Designing a nanobody against an HxlR-type helix-turn-helix protein

The target is an HTH hxlR-type domain-containing protein from Pseudomonadota, possibly just one domain of it.

Target: MKWSELSDNWCPVARTLSVLGDRWTLLILRDCLLGLSRFEQFAESSGMTRHILADRLKRLVEAGILVRNPYSEAPKRYDYILTEKGQELAPALMTLRDWGKKHLPVRRASTS

Starting nanobody: EVQLVESGGGLVQAGGSLRLSCVASGIDISDHLMAWYRQPPGNERDWVATILGDIKLYADSVKGRFTVSRDNAKNTLYLQMNSLEPEDTATYYCWDQRRRIWGQGTLVTVSS

The site spans target helix residues Cys32 to Leu34 and several from Glu84 to Arg97, strand residues Val67, Asn69, Ile81 and Leu82, and loop residues Gly35 and Arg38. Numbering is sequential along each chain, not by an antibody scheme.

Structures and effects alike come from comparing computer predictions, not from measurement. Each round mutates the nanobody's baseline, the best design so far.

Problem: What happens when His32 in CDR1 is changed to Lys?

Solution: The predicted gain is large. Histidine makes no steady contact, whereas the longer, positively charged lysine forms a salt bridge with target Glu84. Lys32 joins the baseline.

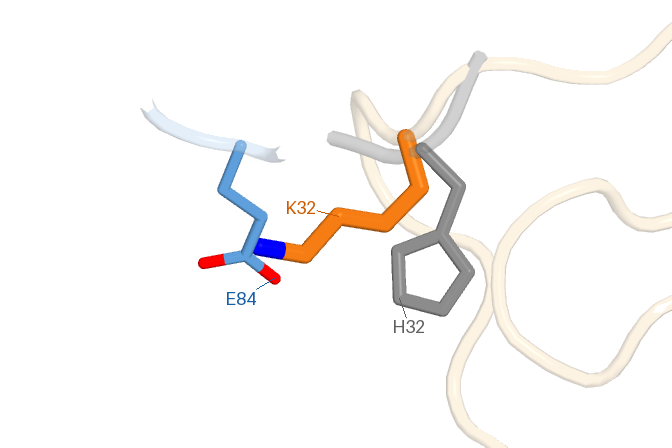
His32 to Lys near target Glu84, with the old side chain gray, the new one orange and target residues blue. Dashes in these pictures mark polar contacts in a single prediction; the text counts only contacts that most of the models share.

Problem: How does Leu57 to Arg, in CDR2, fare?

Solution: It is predicted to be very harmful. Leucine rests against target Leu33, Leu34 and Met94, and with arginine the model cannot place the nanobody reliably. This greasy patch probably suits a charge poorly.

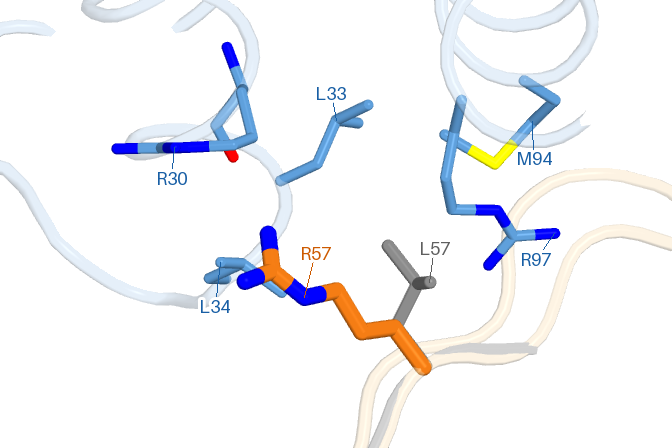
Leu57 to Arg, laid onto the earlier pose, near target Leu33, Leu34 and Met94.

Problem: What follows from Gln97 to Leu in CDR3?

Solution: A large predicted loss, with an uncertain binding position. Glutamine touches target Ile81 and hydrogen-bonds to the backbone of target Leu82, a bond that leucine's side chain cannot make.

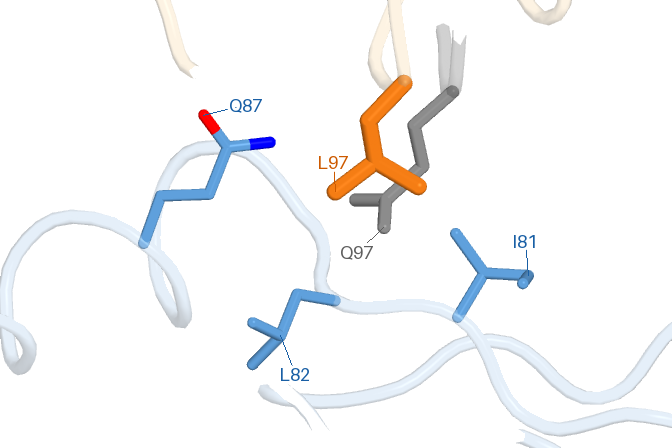
Gln97 to Leu near target Ile81, Leu82 and Gln87.

Problem: Consider Ile55 to Val with Lys56 to Glu, both in CDR2. What is the effect?

Solution: The variant scores far below the baseline and has no dependable pose. Ile55 covers target Ala90, Pro91 and Met94, while Lys56 has no steady partner. Either the smaller side chain or the reversed charge could be responsible.

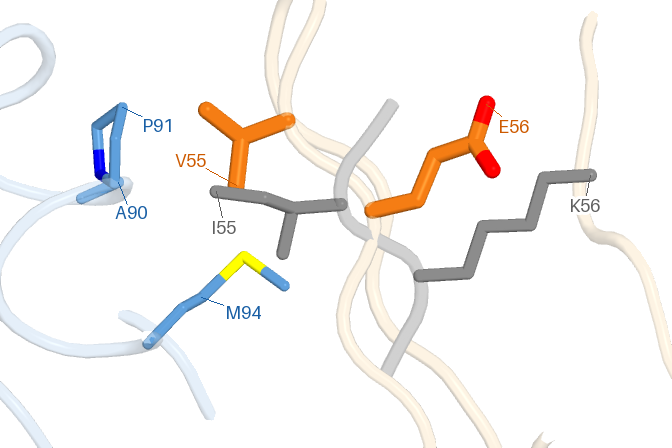
Ile55 to Val and Lys56 to Glu, with target Ala90, Pro91 and Met94.

Problem: What about Leu33 to Trp in CDR1, together with Ile55 to Val?

Solution: By the model, this pair is much less likely to bind, and its placement is unresolved. The nanobody's Leu33 lies against target Gln87, where tryptophan may be too bulky, but Val55 could equally be the cause.

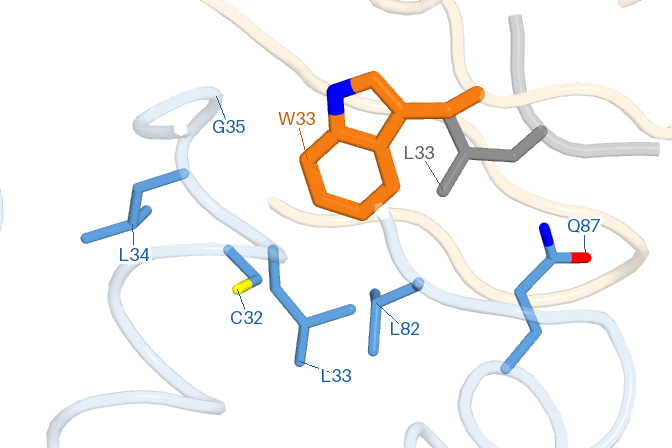
Leu33 to Trp near target Cys32, Leu33, Leu82 and Gln87.

Problem: How do Gly53 to Phe in CDR2 and Arg98 to Thr in CDR3 compare with the baseline?

Solution: They score above it and are both kept. Where glycine had no steady contact, phenylalanine lays a ring against target Gln87, Glu88 and Pro91. Arg98 only grazed target Glu84, whereas threonine hydrogen-bonds to target Gln87. Either may drive the gain, which comes despite Gln97 losing its backbone bond.

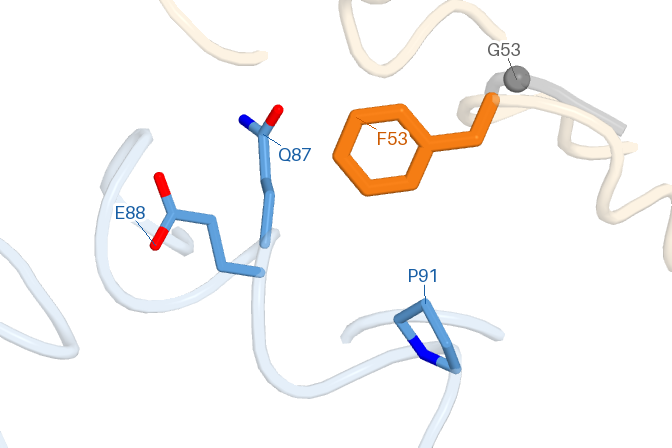
Gly53 to Phe near target Gln87, Glu88 and Pro91.

Problem: What does Leu33 to Tyr do?

Solution: It is predicted to be harmless but no improvement, so the baseline stands. Tyrosine keeps leucine's contact with target Gln87, reaches target Leu33 and Leu82, and adds hydrogen bonds to Gln87 and the backbone of target Cys32 and Leu33. Other contacts appear too, but Thr50 loses its bond to the target Leu33 backbone and Arg100 its salt bridge with target Asp79, perhaps offsetting the gains.

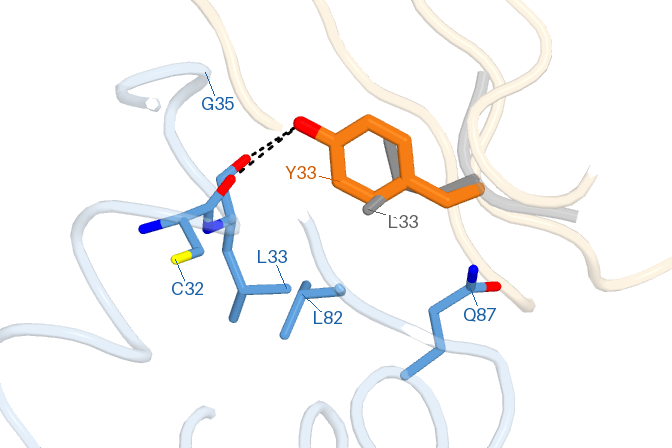
Leu33 to Tyr near target Cys32, Leu33, Leu82 and Gln87.

Problem: What comes of Thr98 to Ser plus Arg100 to Ile, both in CDR3?

Solution: The pair is computed to be strongly unfavorable, with no trustworthy pose. Serine could in principle keep threonine's bond to target Gln87. Isoleucine, however, lacks the charge for target Asp79 and the length arginine lays along target Asn69 and Ile81. Their shares cannot be separated.

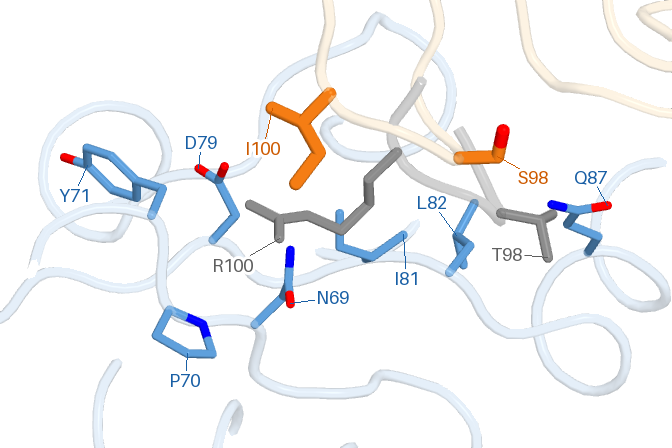
Arg100 to Ile and Thr98 to Ser, with target Asn69, Asp79, Ile81 and Gln87.

Problem: What if Leu57 becomes Val and Arg100 becomes Lys?

Solution: The predicted loss is large. Valine retains target Leu34 but misses target Leu33. Lysine, though still positive, keeps only target Asn69, giving up Ile81 and Asp79. Phe53 also slips off target Gln87. Even conservative mutations can thin an interface.

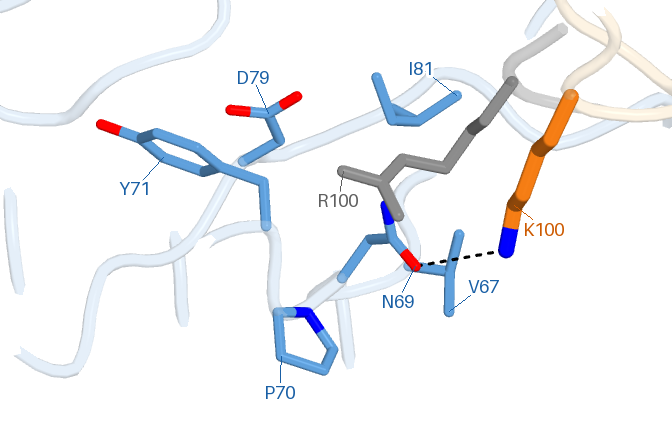
Arg100 to Lys near target Asn69, Asp79 and Ile81.

Problem: What is the effect of Ser30 to Lys in CDR1?

Solution: The variant scores about level with the baseline and is not adopted. Neither residue makes steady contact with the target, so the new charge apparently has no partner.

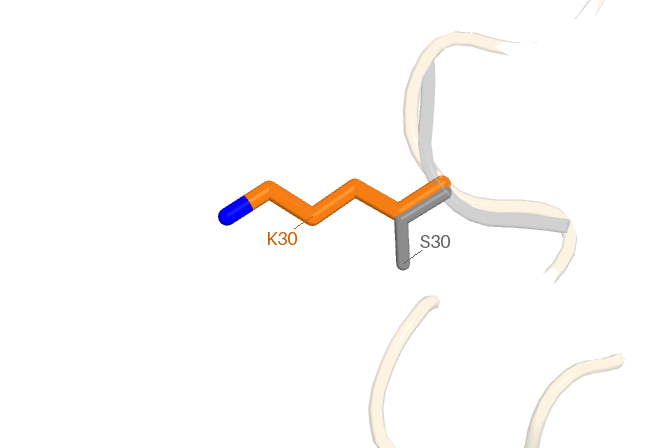
Ser30 to Lys, with no target residue close enough to draw.

Problem: How does the design respond to Phe53 to Tyr with Ile55 to Val?

Solution: It is far less likely to bind, by the model. Of three target partners each, position 53 keeps only Pro91 and position 55 only Met94. Every variant with Val55 has fared badly, though it always came with another mutation.

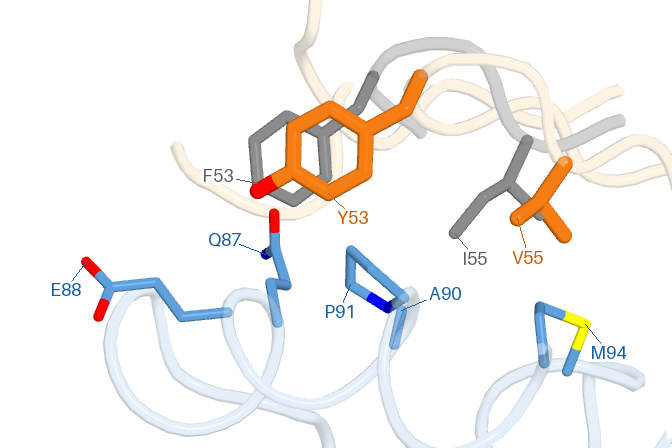
Phe53 to Tyr and Ile55 to Val, with target Gln87, Glu88, Ala90, Pro91 and Met94.

Problem: What does Arg100 to His do?

Solution: It brings a predicted loss. Histidine, shorter and mostly uncharged, merely brushes target Asn69 and Asp79, without arginine's salt bridge or its contact with target Ile81. This lone mutation suggests that reach and charge matter here.

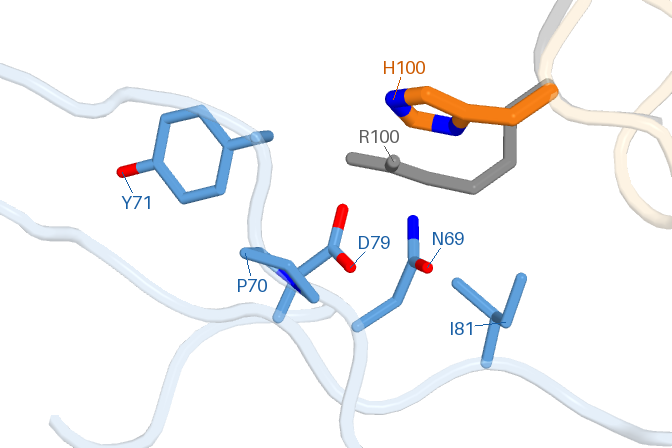
Arg100 to His near target Asn69, Asp79 and Ile81.

Problem: What results from Phe53 to Glu and Ile55 to Arg?

Solution: The variant falls far below the baseline, and the model finds no convincing pose. Charges replace two nonpolar side chains covering target Pro91 and its neighbors. Glu53 might also be repelled by target Glu88.

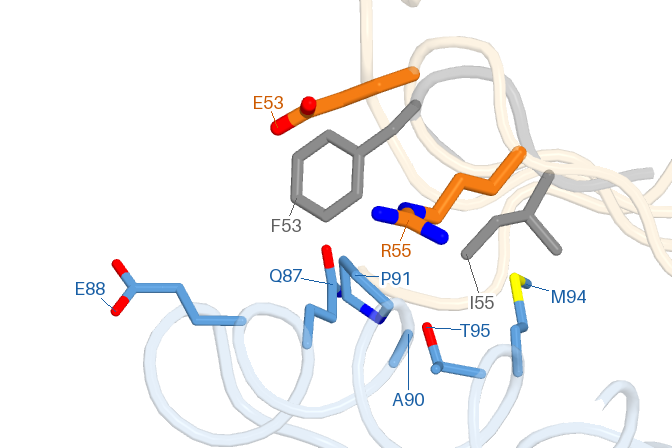
Ile55 to Arg and Phe53 to Glu, with target Glu88, Ala90, Pro91 and Met94.

Problem: How do Thr50 to Met in CDR2 and Arg100 to Tyr fare?

Solution: Together they are predicted to be very harmful, leaving the placement in doubt. Methionine lacks the hydroxyl for bonding to the target Leu33 backbone, and tyrosine cannot form a salt bridge with target Asp79. Either could matter.

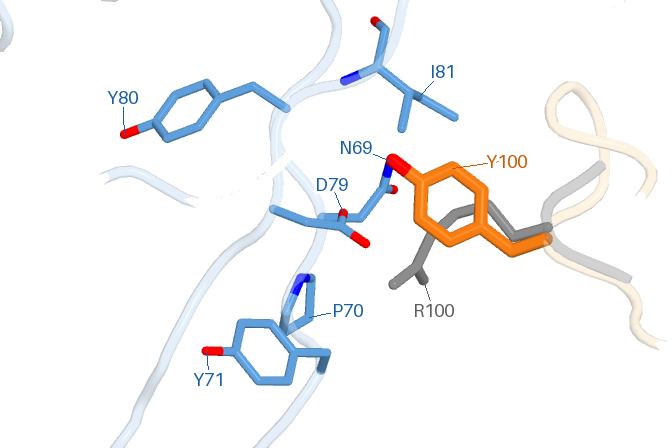
Arg100 to Tyr, laid onto the earlier pose, near target Asn69, Asp79 and Ile81.

Problem: What happens with Phe53 to Trp?

Solution: It is computed to be strongly unfavorable. The larger ring still meets target Glu88 and Pro91 but leaves Gln87. Thr98 also loses its bond to target Gln87, and Arg100 its contact with target Ile81, suggesting that the bulk shifts the nanobody.

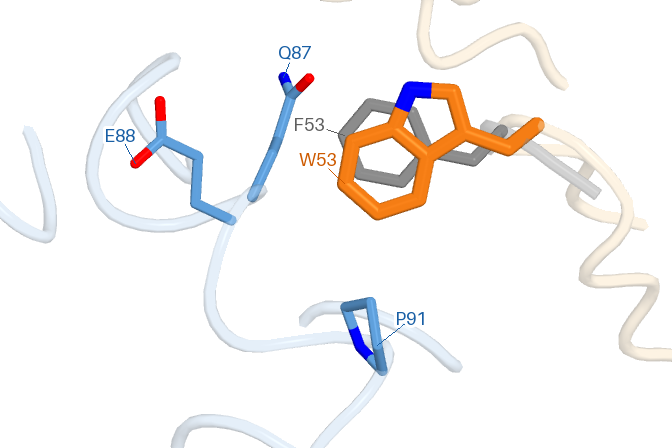
Phe53 to Trp near target Gln87, Glu88 and Pro91.

Problem: What about Lys32 to Gly with Arg100 to Ser?

Solution: This is a large predicted loss, with no settled pose. Both salt bridges, to target Glu84 and Asp79, lose their positive partners, which plausibly explains it.

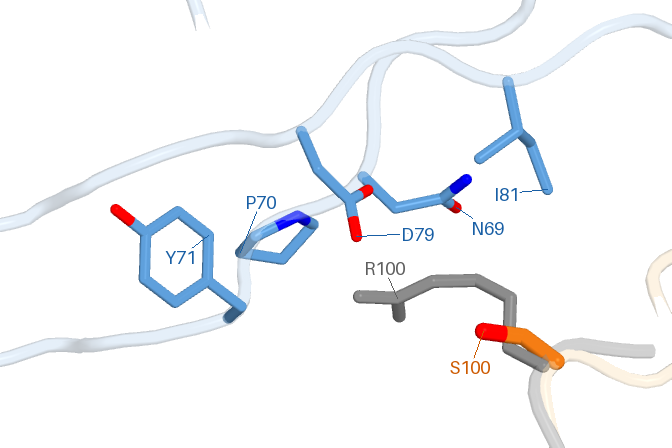
Arg100 to Ser, laid onto the earlier pose, near target Asn69, Asp79 and Ile81.

Problem: What does Leu33 to Tyr do alongside Leu52 to Val in CDR2?

Solution: The pair is predicted to be helpful and becomes the baseline. Tyrosine makes the same contacts as before, and position 52 moves from target Gln87 to Ala90. Tyrosine alone was neutral, so valine tips the balance in this setting. The smaller residue may make room for the ring, and this time Thr50 keeps its backbone bond.

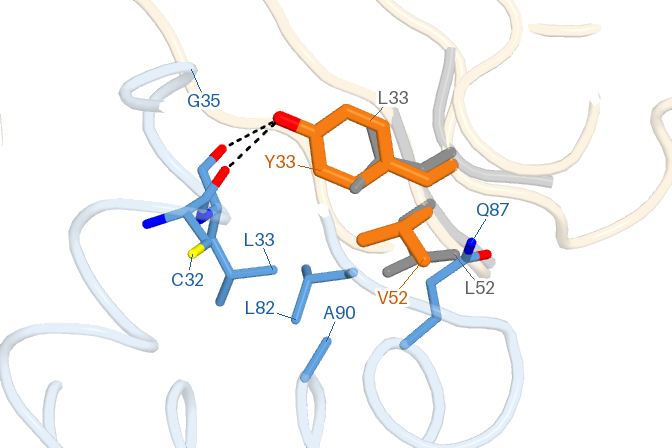
Leu33 to Tyr and Leu52 to Val, with target Cys32, Leu33, Leu82, Gln87 and Ala90.

Problem: What follows from Thr50 to Val with Phe53 to Leu?

Solution: Binding is much less likely, by the model, and the pose is unreliable. Valine resembles threonine but lacks a hydroxyl for the target Leu33 backbone, while leucine offers no flat ring to target Glu88 and Pro91. Neither can be singled out.

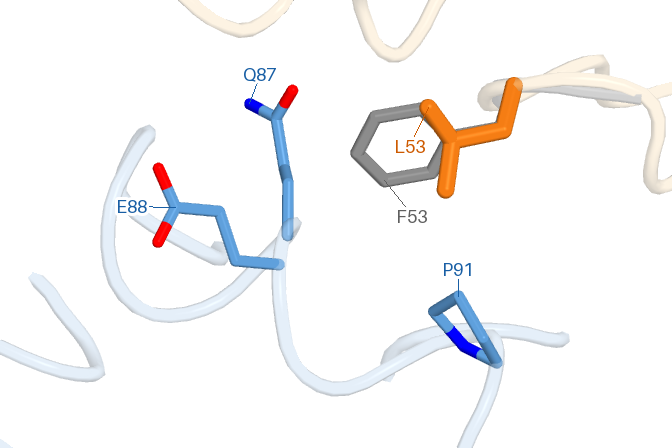
Phe53 to Leu near target Gln87, Glu88 and Pro91.

The best design carries Lys32, Tyr33, Val52, Phe53 and Thr98. It scores far above the start, with a confidently predicted interface.

Final nanobody: EVQLVESGGGLVQAGGSLRLSCVASGIDISDKYMAWYRQPPGNERDWVATIVFDIKLYADSVKGRFTVSRDNAKNTLYLQMNSLEPEDTATYYCWDQTRRIWGQGTLVTVSS

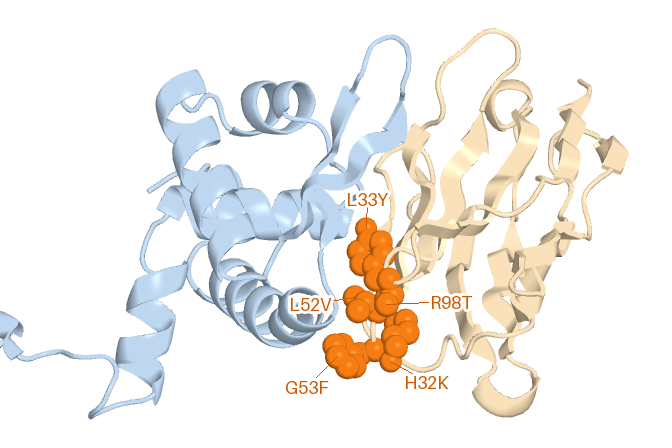
The final complex, target pale blue and nanobody pale orange, with side chains that differ from the start as orange spheres.

Against this target, the predictions favor a nonpolar core: the nanobody's Val52, Phe53, Ile55 and Leu57 cover target Leu33, Leu34, Ala90, Pro91 and Met94, helped by framework Trp47. They favor hydrogen bonds to the target backbone from Tyr33 (paired with Val52), Tyr37, Thr50 and Gln97, and one from Thr98 to target Gln87. Around these, Lys32 pairs with target Glu84 and framework Glu44 with target Arg38. Arg100 lies along target Val67, Asn69 and Ile81, in the final model bonding to Asn69 rather than Asp79.

The predictions disfavor arginine at 57, leucine at 97, tryptophan at 53 and histidine at 100. On the weaker evidence of paired mutations, they also argue against other replacements of Phe53 or Arg100, shrinking Ile55 or Leu57, putting charges at 53 and 55, and removing Thr50's hydroxyl.